Mutating a helical minibinder against a Bys1 family protein

A tryptophan, with its broad ring and its hydrogen-bonding nitrogen, stands out on one strand of the target, a Bys1 family protein from Hypocreales.

Target sequence: MVKVLDLVVLGSALSPLASAIGNARVVNNCPFSVTITPVGNGQQFPPHTIAQGGSYSEPFTSDSQSTGRDLKVTVTPGTPANSPHTVFGYTLAGGTIWYNLSDNGGGHPFQGHRLLQASGNPTCPRNDWPNGVQPSGNQVRNCESNDDVTLTLCA

The binder has 67 residues in three helices and starts as: NPEEPEVLLLYRQLSDDYPGEKMDELRKLEKKLRKVADAENPDLDKVKKYIKKMEKVIKEIREEAAQ

A model of the two together, with the target as the first chain:
């Protein structure tokens, strides 16, 4: 067999499949556990509790009813609807990922702890909350959807 | 894609967590925006009009929450 067949196998497997869609990620550097509760398509999905050093990840999802997902982040496990929370929201639209970070109506569960929401693409804008409290102004950003957007708790 | 993804993301974040009359107004505007935007032949002037109205109400809700 000639070496040309070896090149065909390598070339077809790697180039076209590189990173078609990124992930929404939450990384917990806090010295306490947090719970991630995904919300979308008119429903709440099962919660995920992560310890210090843990993470949660899901692919960016387009949803016909909600156009995206909210990741509600709480310090208190077993999340009641009214527990203090911070929300990582995203909407996947036409190769663009729209993302924000919000405390609206959720109190300030991460007050005193830096929150950083950033794309894997360093040219894209970030939400950096050095005291874990939502600043004034618009927190909605966008980036190409082929890179992850990571919320780092206690960054 | 229009400004619609931005305003609907902001709306979704507020709608779960914020009660009150301004939030009820915002819910009505979202229904009107969805109806116009989802039509077979959307009236783009109306889409833009509802987006701007939603942006105004969102700003008012956020200002009240900051106080």

All structures and binding outcomes here are a model's predictions, and none comes from an assay. Each step mutates the parent, the best design so far, and is compared with it. Mutations are always in the binder.

Step 1. L10→S, L14→S and D17→N, all in helix 1, are predicted to weaken binding. Two leucines lose their hydrophobic bulk and an aspartate loses its charge. Neither the starting design nor the variant can be placed reliably on the target, so contacts cannot explain the result. The starting design remains the parent.

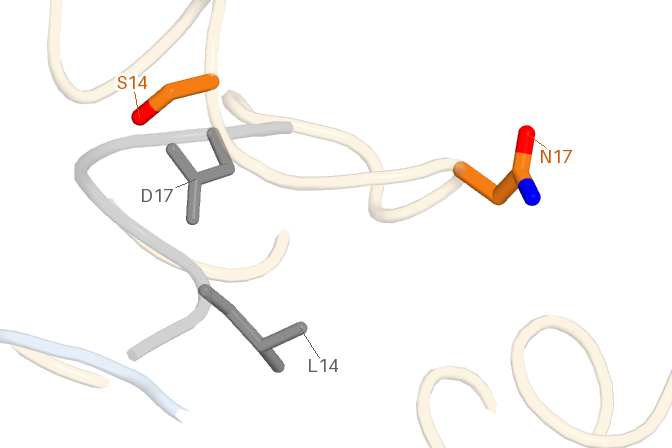
D17→N and L14→S, with the old binder laid onto the new pose, old side chains gray and new ones orange; target residues, blue in other close-ups, are too distant to draw. The close-ups each come from a single predicted structure, whose polar contacts are dashed; the text goes by what most predictions agree on, which may be fewer bonds.

Step 2. Mutating helix 1 with L9→Y and D17→S is also expected to reduce affinity. Tyrosine adds a ring and a hydroxyl, while serine is small and uncharged. With the binder's placement still uncertain, neither can be tied to a target residue, and both are dropped.

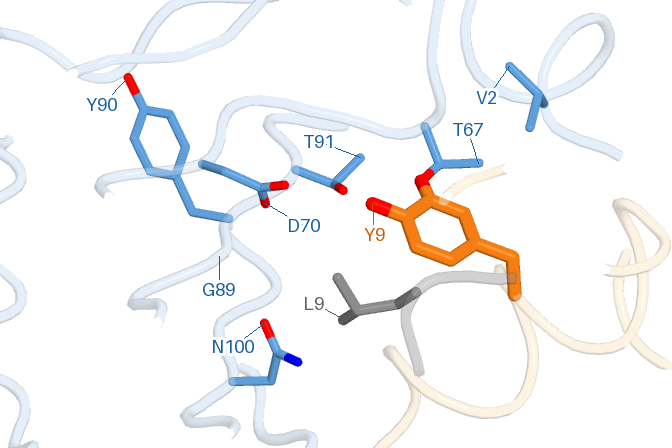
L9→Y, with target residues including D70, Y90, T91 and N100.

Step 3. D38→E in helix 2, with R62→Q and A66→Q in helix 3, is predicted to strengthen binding. The binder now takes a definite position, in which Q62 grazes target N104, Q66 brushes the target loop at Q134, P135 and S136, and E38 has no lasting partner. Such light contacts hardly explain the gain, and no one mutation can be credited. All three are carried forward.

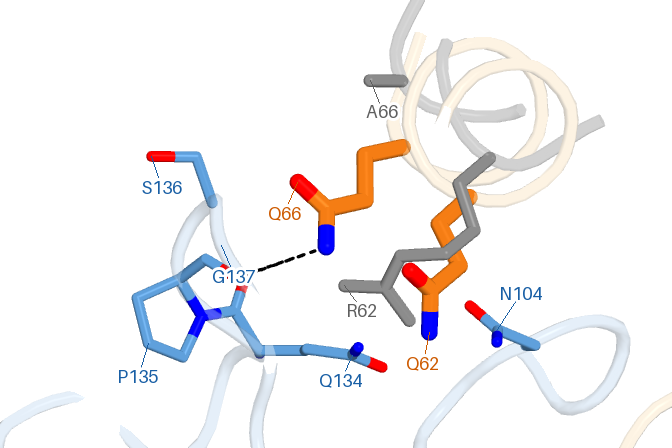
R62→Q and A66→Q, with target N104, Q134, P135 and S136.

Step 4. E6→T and R12→Y in helix 1 are expected to reduce affinity sharply. In the parent, E6 lies against target W98 and V140 and hydrogen bonds to target N138. Binder R12 forms a salt bridge with target D70 and hydrogen bonds to target T91 and the backbone of R69 and Y90. The variant has no reliable placement. Tyrosine lacks arginine's charge and multiple donors, a likely cause, although threonine may contribute. The parent stays.

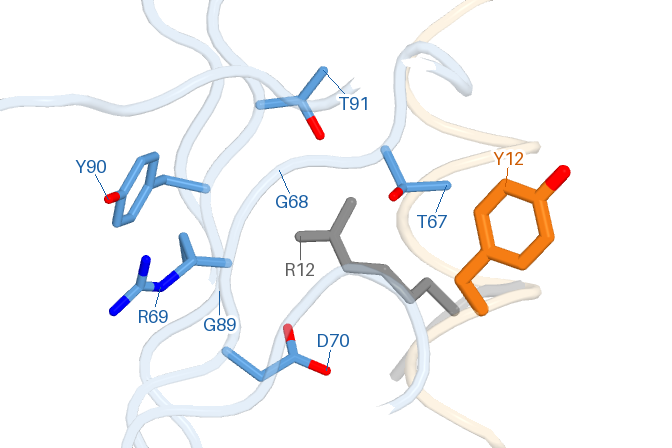
R12→Y, laid onto the parent's pose, with target R69, D70, Y90 and T91.

Step 5. On its own, E6→V is predicted to strengthen binding greatly. Valine gives up the hydrogen bond to target N138 but still rests on W98 and V140, a nonpolar patch that probably suits a compact hydrocarbon better than a carboxylate. Contacts also shift along helix 1: binder Q13 gains a hydrogen bond to target D70, while binder L9 loses touch with target G89 and Y99. This variant becomes the parent.

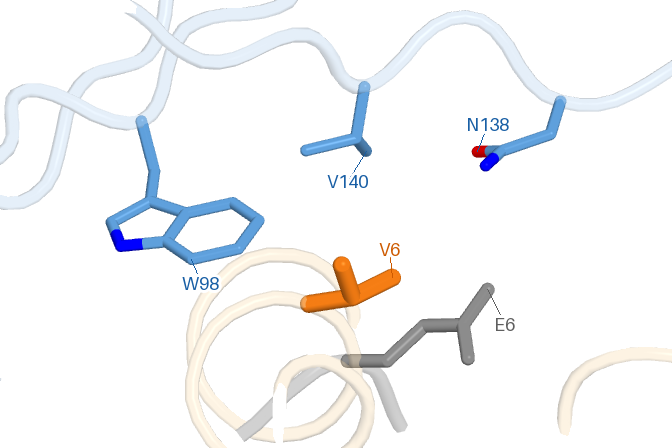
E6→V, with target W98, N138 and V140.

Step 6. With V6→Y and R12→T, binding is predicted to weaken greatly, and the binder's position becomes uncertain. Threonine is uncharged and probably too short to reproduce the arginine's bonds to target D70, T91 and the nearby backbone. Tyrosine may also crowd target W98 and V140. The two effects cannot be separated, and neither mutation is kept.

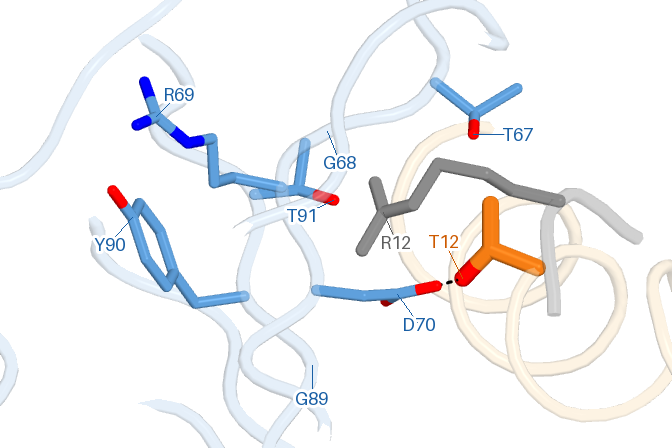
R12→T, with target G68, R69, D70, Y90 and T91.

Step 7. L14→V and D17→P in helix 1, plus R34→W in helix 2, are expected to reduce affinity substantially. The parent's L14 leans on target N104, and its D17 makes a salt bridge with target K72 and a hydrogen bond to H85. Binder R34 has no regular partner. Proline removes the acid and tends to disrupt helices, which may be why the variant fails to dock convincingly. It is discarded.

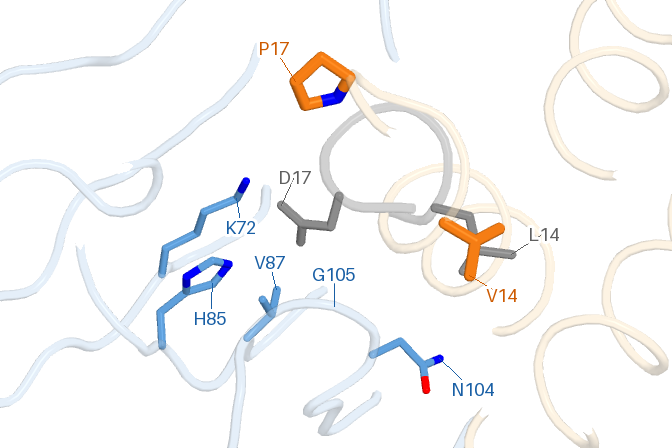
D17→P and L14→V, laid onto the parent's pose, with target K72, H85 and N104.

Step 8. E55→Q in helix 3 leaves predicted binding about the same. Neither side chain holds a contact with the target, so the charge here seems to matter little. The parent is retained.

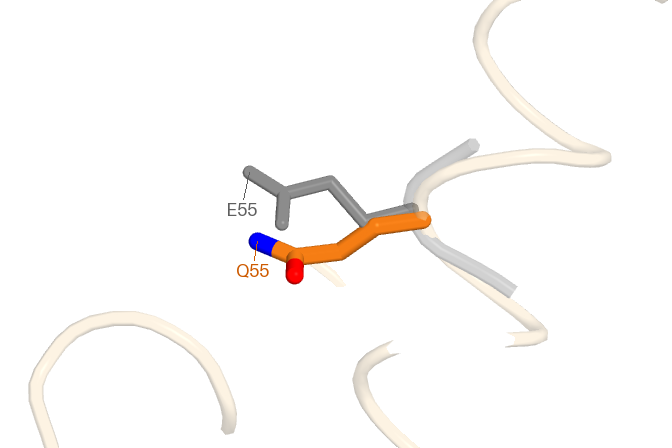
E55→Q, with no target residue near enough to draw.

Step 9. The single mutation L14→Y is predicted to weaken binding markedly. Tyrosine stays against target N104 and even adds a hydrogen bond to it. However, binder D16 loses its salt bridge to target K72, and binder R12 and D17 no longer pack against target R69 and G105, respectively. The larger ring may nudge the helix, so that one new bond comes at a cost to its neighbors. Leucine stays.

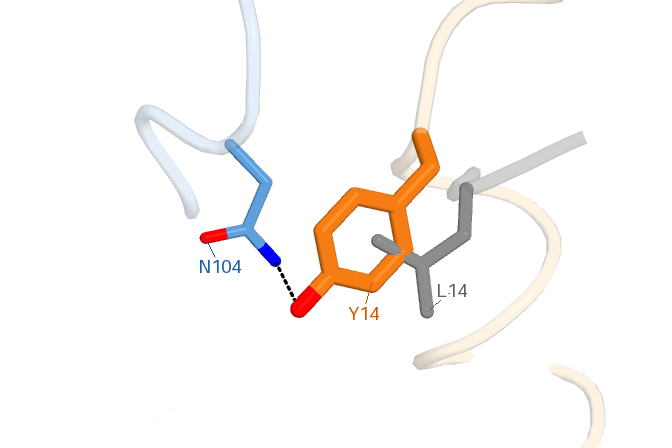
L14→Y, with target N104.

Step 10. E4→M in helix 1, P42→L in a loop and I51→V in helix 3 make little difference to expected affinity. None of these positions steadily engages the target before or after. Binder R12 gains packing against target D70 without evident benefit, and the set is not adopted.

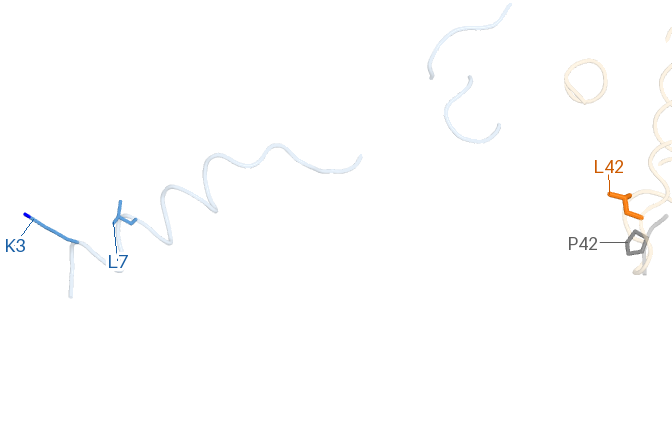
P42→L, with target K3 and L7.

Step 11. Pairing L8→F in helix 1 with A39→W in a loop is expected to reduce affinity greatly. Residue 8 only skims target T67 in either form, and residue 39 has no consistent contact. The effect may be indirect: among other shifts, binder R12 loses contact with target S66, and binder D16 again loses its salt bridge to target K72. The parent is unchanged.

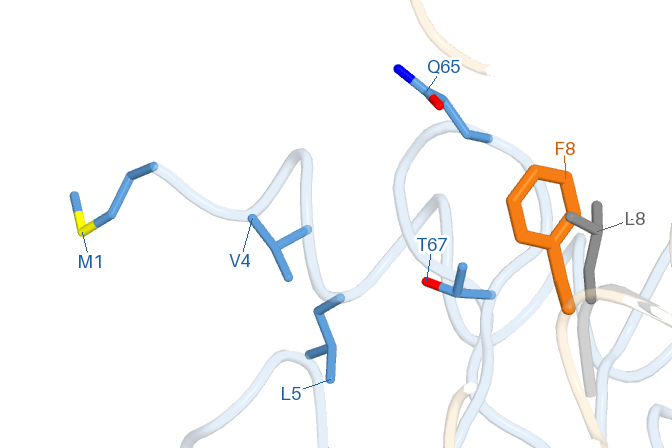
L8→F, with target M1, V4, L5, Q65 and T67.

Step 12. After D17→E, predicted affinity is essentially unchanged. The longer acid keeps both the salt bridge to target K72 and the hydrogen bond to H85, suggesting that the carboxylate matters more than its reach. Binder Y18 picks up contacts with target N104 and G105, while binder Q13 and L14 lose theirs with target V87 and N104. The parent keeps aspartate.

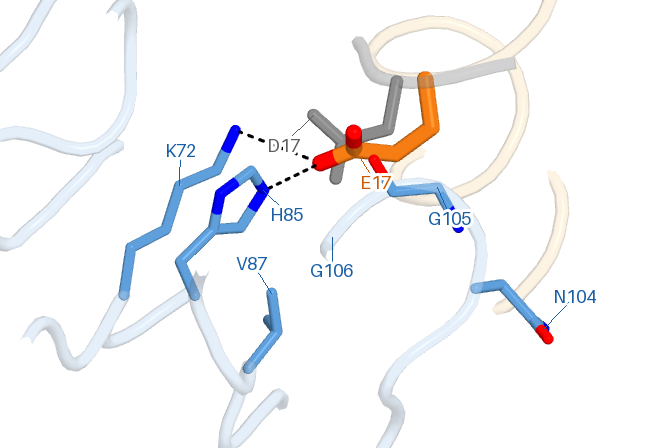
D17→E, with target K72, H85, N104 and G105.

Step 13. L9→F, E30→N and Q66→M, one in each helix, are predicted to weaken binding severely. The parent's L9 nestles among target Y90, W98, N100 and V140, its Q66 touches target S136, and its E30 has no steady partner. The variant finds no dependable position and is set aside. A rigid phenyl ring may fit poorly in the leucine's space, though this step does not isolate it.

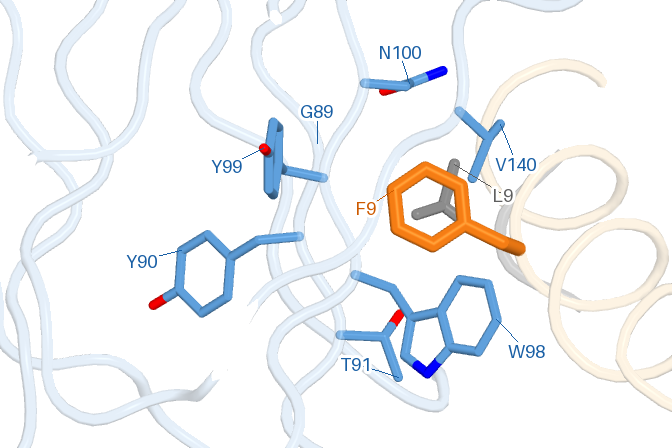
L9→F, with target Y90, W98, N100 and V140.

Step 14. M23→V in helix 2, with E55→Q and V57→L in helix 3, is expected to enhance affinity. None makes a lasting target contact, and binder L9 even loses touch with target V140, so the contacts do not explain the gain. E55→Q alone was neutral, which hints that the other two are involved, perhaps through the packing of the helices. All three enter the parent.

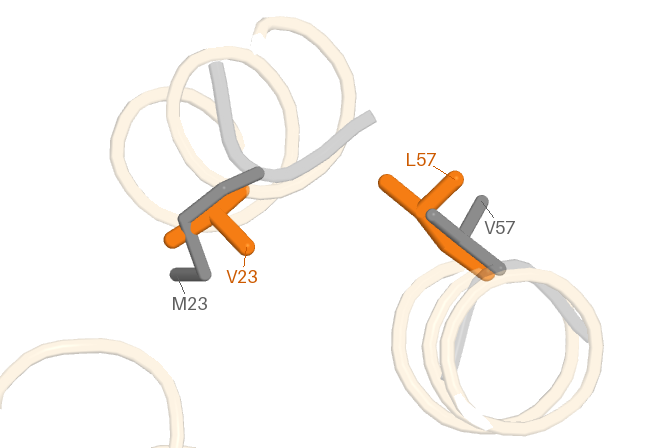
M23→V and V57→L, with no target residue within drawing range.

Step 15. L10→P and D17→E in helix 1, with L44→M in helix 3, are predicted to weaken binding greatly. In the parent, L10 rests on target V140 and L44 on target V4, whereas the variant cannot be placed with confidence. Since D17→E was tolerated in step 12, suspicion falls mainly on proline, which lacks the backbone NH needed in mid-helix. None is kept.

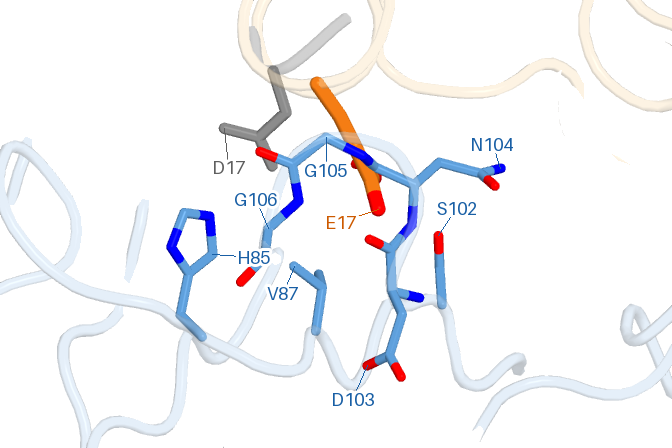
D17→E, laid onto the parent's pose, with target H85, V87, N104 and G105.

Step 16. Together, V6→Y and R34→L are expected to reduce affinity steeply. The parent's V6 sits on target W98 and V140, while its R34 only brushes target L5 and Q65. As in step 6, a variant with tyrosine at position 6 docks uncertainly, this time with R12 intact. That suggests the ring is too large for the patch, though R34→L may contribute. The parent stands.

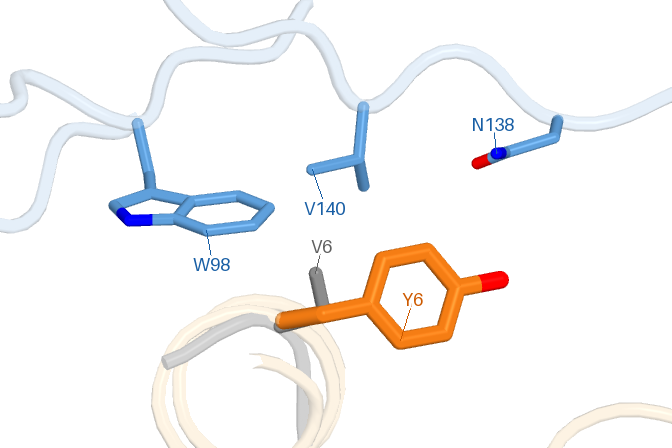
V6→Y, with target W98, N138 and V140.

Step 17. Near the start of helix 1, E4→M and P5→D are predicted to strengthen binding. Aspartate keeps the proline's packing against target W98 and adds a hydrogen bond, presumably to the ring NH. Methionine gives up the glutamate's contact with target V8. The new bond is a plausible source of the gain, but P5→D is not tested alone. Both mutations are carried forward.

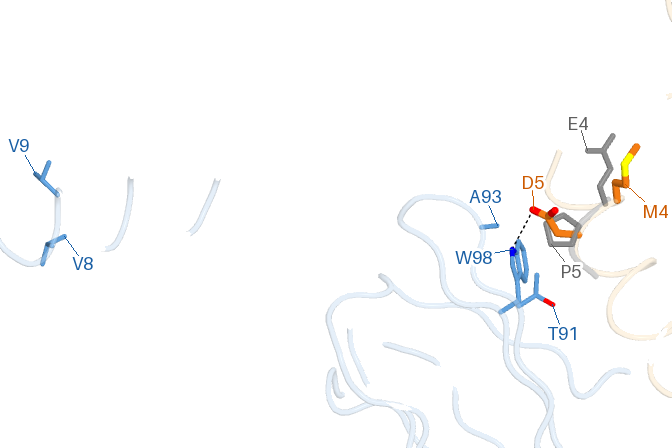
P5→D and E4→M, with target V8, T91, A93 and W98.

Step 18. V6→L, L10→M and D17→V are expected to reduce affinity heavily, leaving no trustworthy placement. The first two lengthen side chains at the patch formed by target W98 and V140. The third removes the acid that pairs with target K72 and H85, partners a valine cannot satisfy. Either change could be responsible, and the variant is dropped.

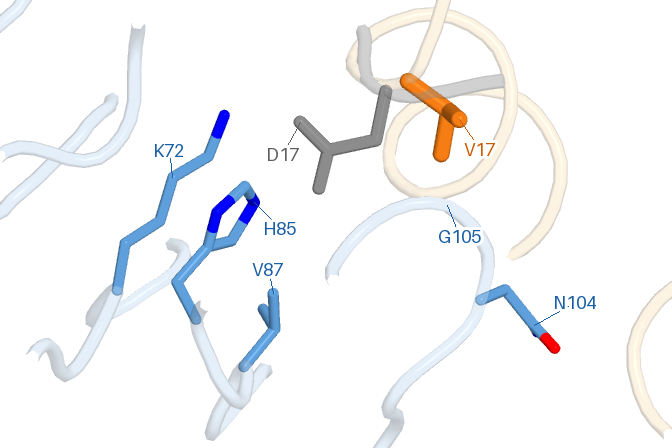
D17→V, laid onto the parent's pose, with target K72, H85 and V87.

Step 19. R12→Q and D16→W in helix 1, with Q66→W in helix 3, are predicted to weaken binding greatly. Glutamine hydrogen bonds to target D70 and the R69 backbone, but loses the salt bridge and the bonds to target S66, Y90 and T91. Binder W16 trades the salt bridge with target K72 for packing on target V39 through G42, R69 and D70, and binder W66 meets target N104. The added packing apparently cannot replace the lost polar bonds, and the parent is kept.

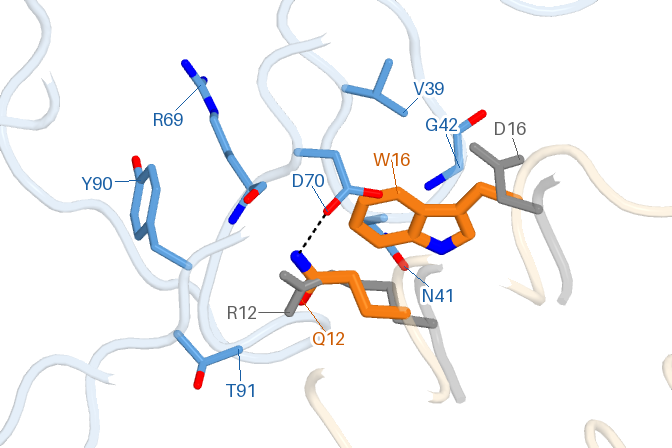
R12→Q and D16→W, with target V39, N41, R69, D70, Y90 and T91.

The best design is the one from step 17, predicted to bind far more strongly than the start. It carries E4→M, P5→D, E6→V, M23→V, D38→E, E55→Q, V57→L, R62→Q and A66→Q.

Final sequence: NPEMDVVLLLYRQLSDDYPGEKVDELRKLEKKLRKVAEAENPDLDKVKKYIKKMQKLIKEIQEEAQQ

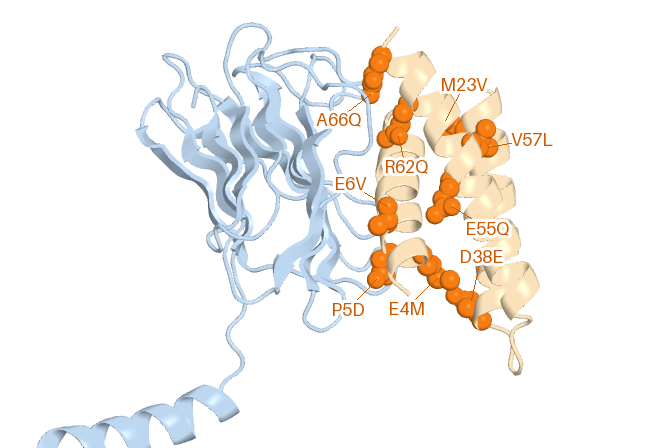
The final complex, with the target pale blue, the binder pale orange and side chains that differ from the start as orange spheres.

The predictions favor a binder that lays helix 1 across the target's strands, with a mostly nonpolar stretch followed by a polar one. Binder P2, V6 and L9 gather around target W98, and binder V6 and L10 cover target V140. Compact aliphatic side chains suit this patch, with valine at position 6 the best supported choice. A hydrogen bond acceptor at position 5 appears to help.

Further along, the predictions favor arginine at position 12 for target D70, T91 and the adjacent backbone, and acids at 16 and 17 for target K72, with 17 also reaching H85 as either aspartate or glutamate. Binder Q13, never mutated, hydrogen bonds to target D70 and N100, and leucine is preferred to tyrosine at position 14 beside target N104.

The predictions disfavor variants with aromatic rings at positions 6, 8, 9, 12, 14 or 16, prolines at 10 or 17, or the charged anchors removed, though most of these were tried only in combination. Extra contacts are no guarantee of a predicted gain when existing salt bridges are lost.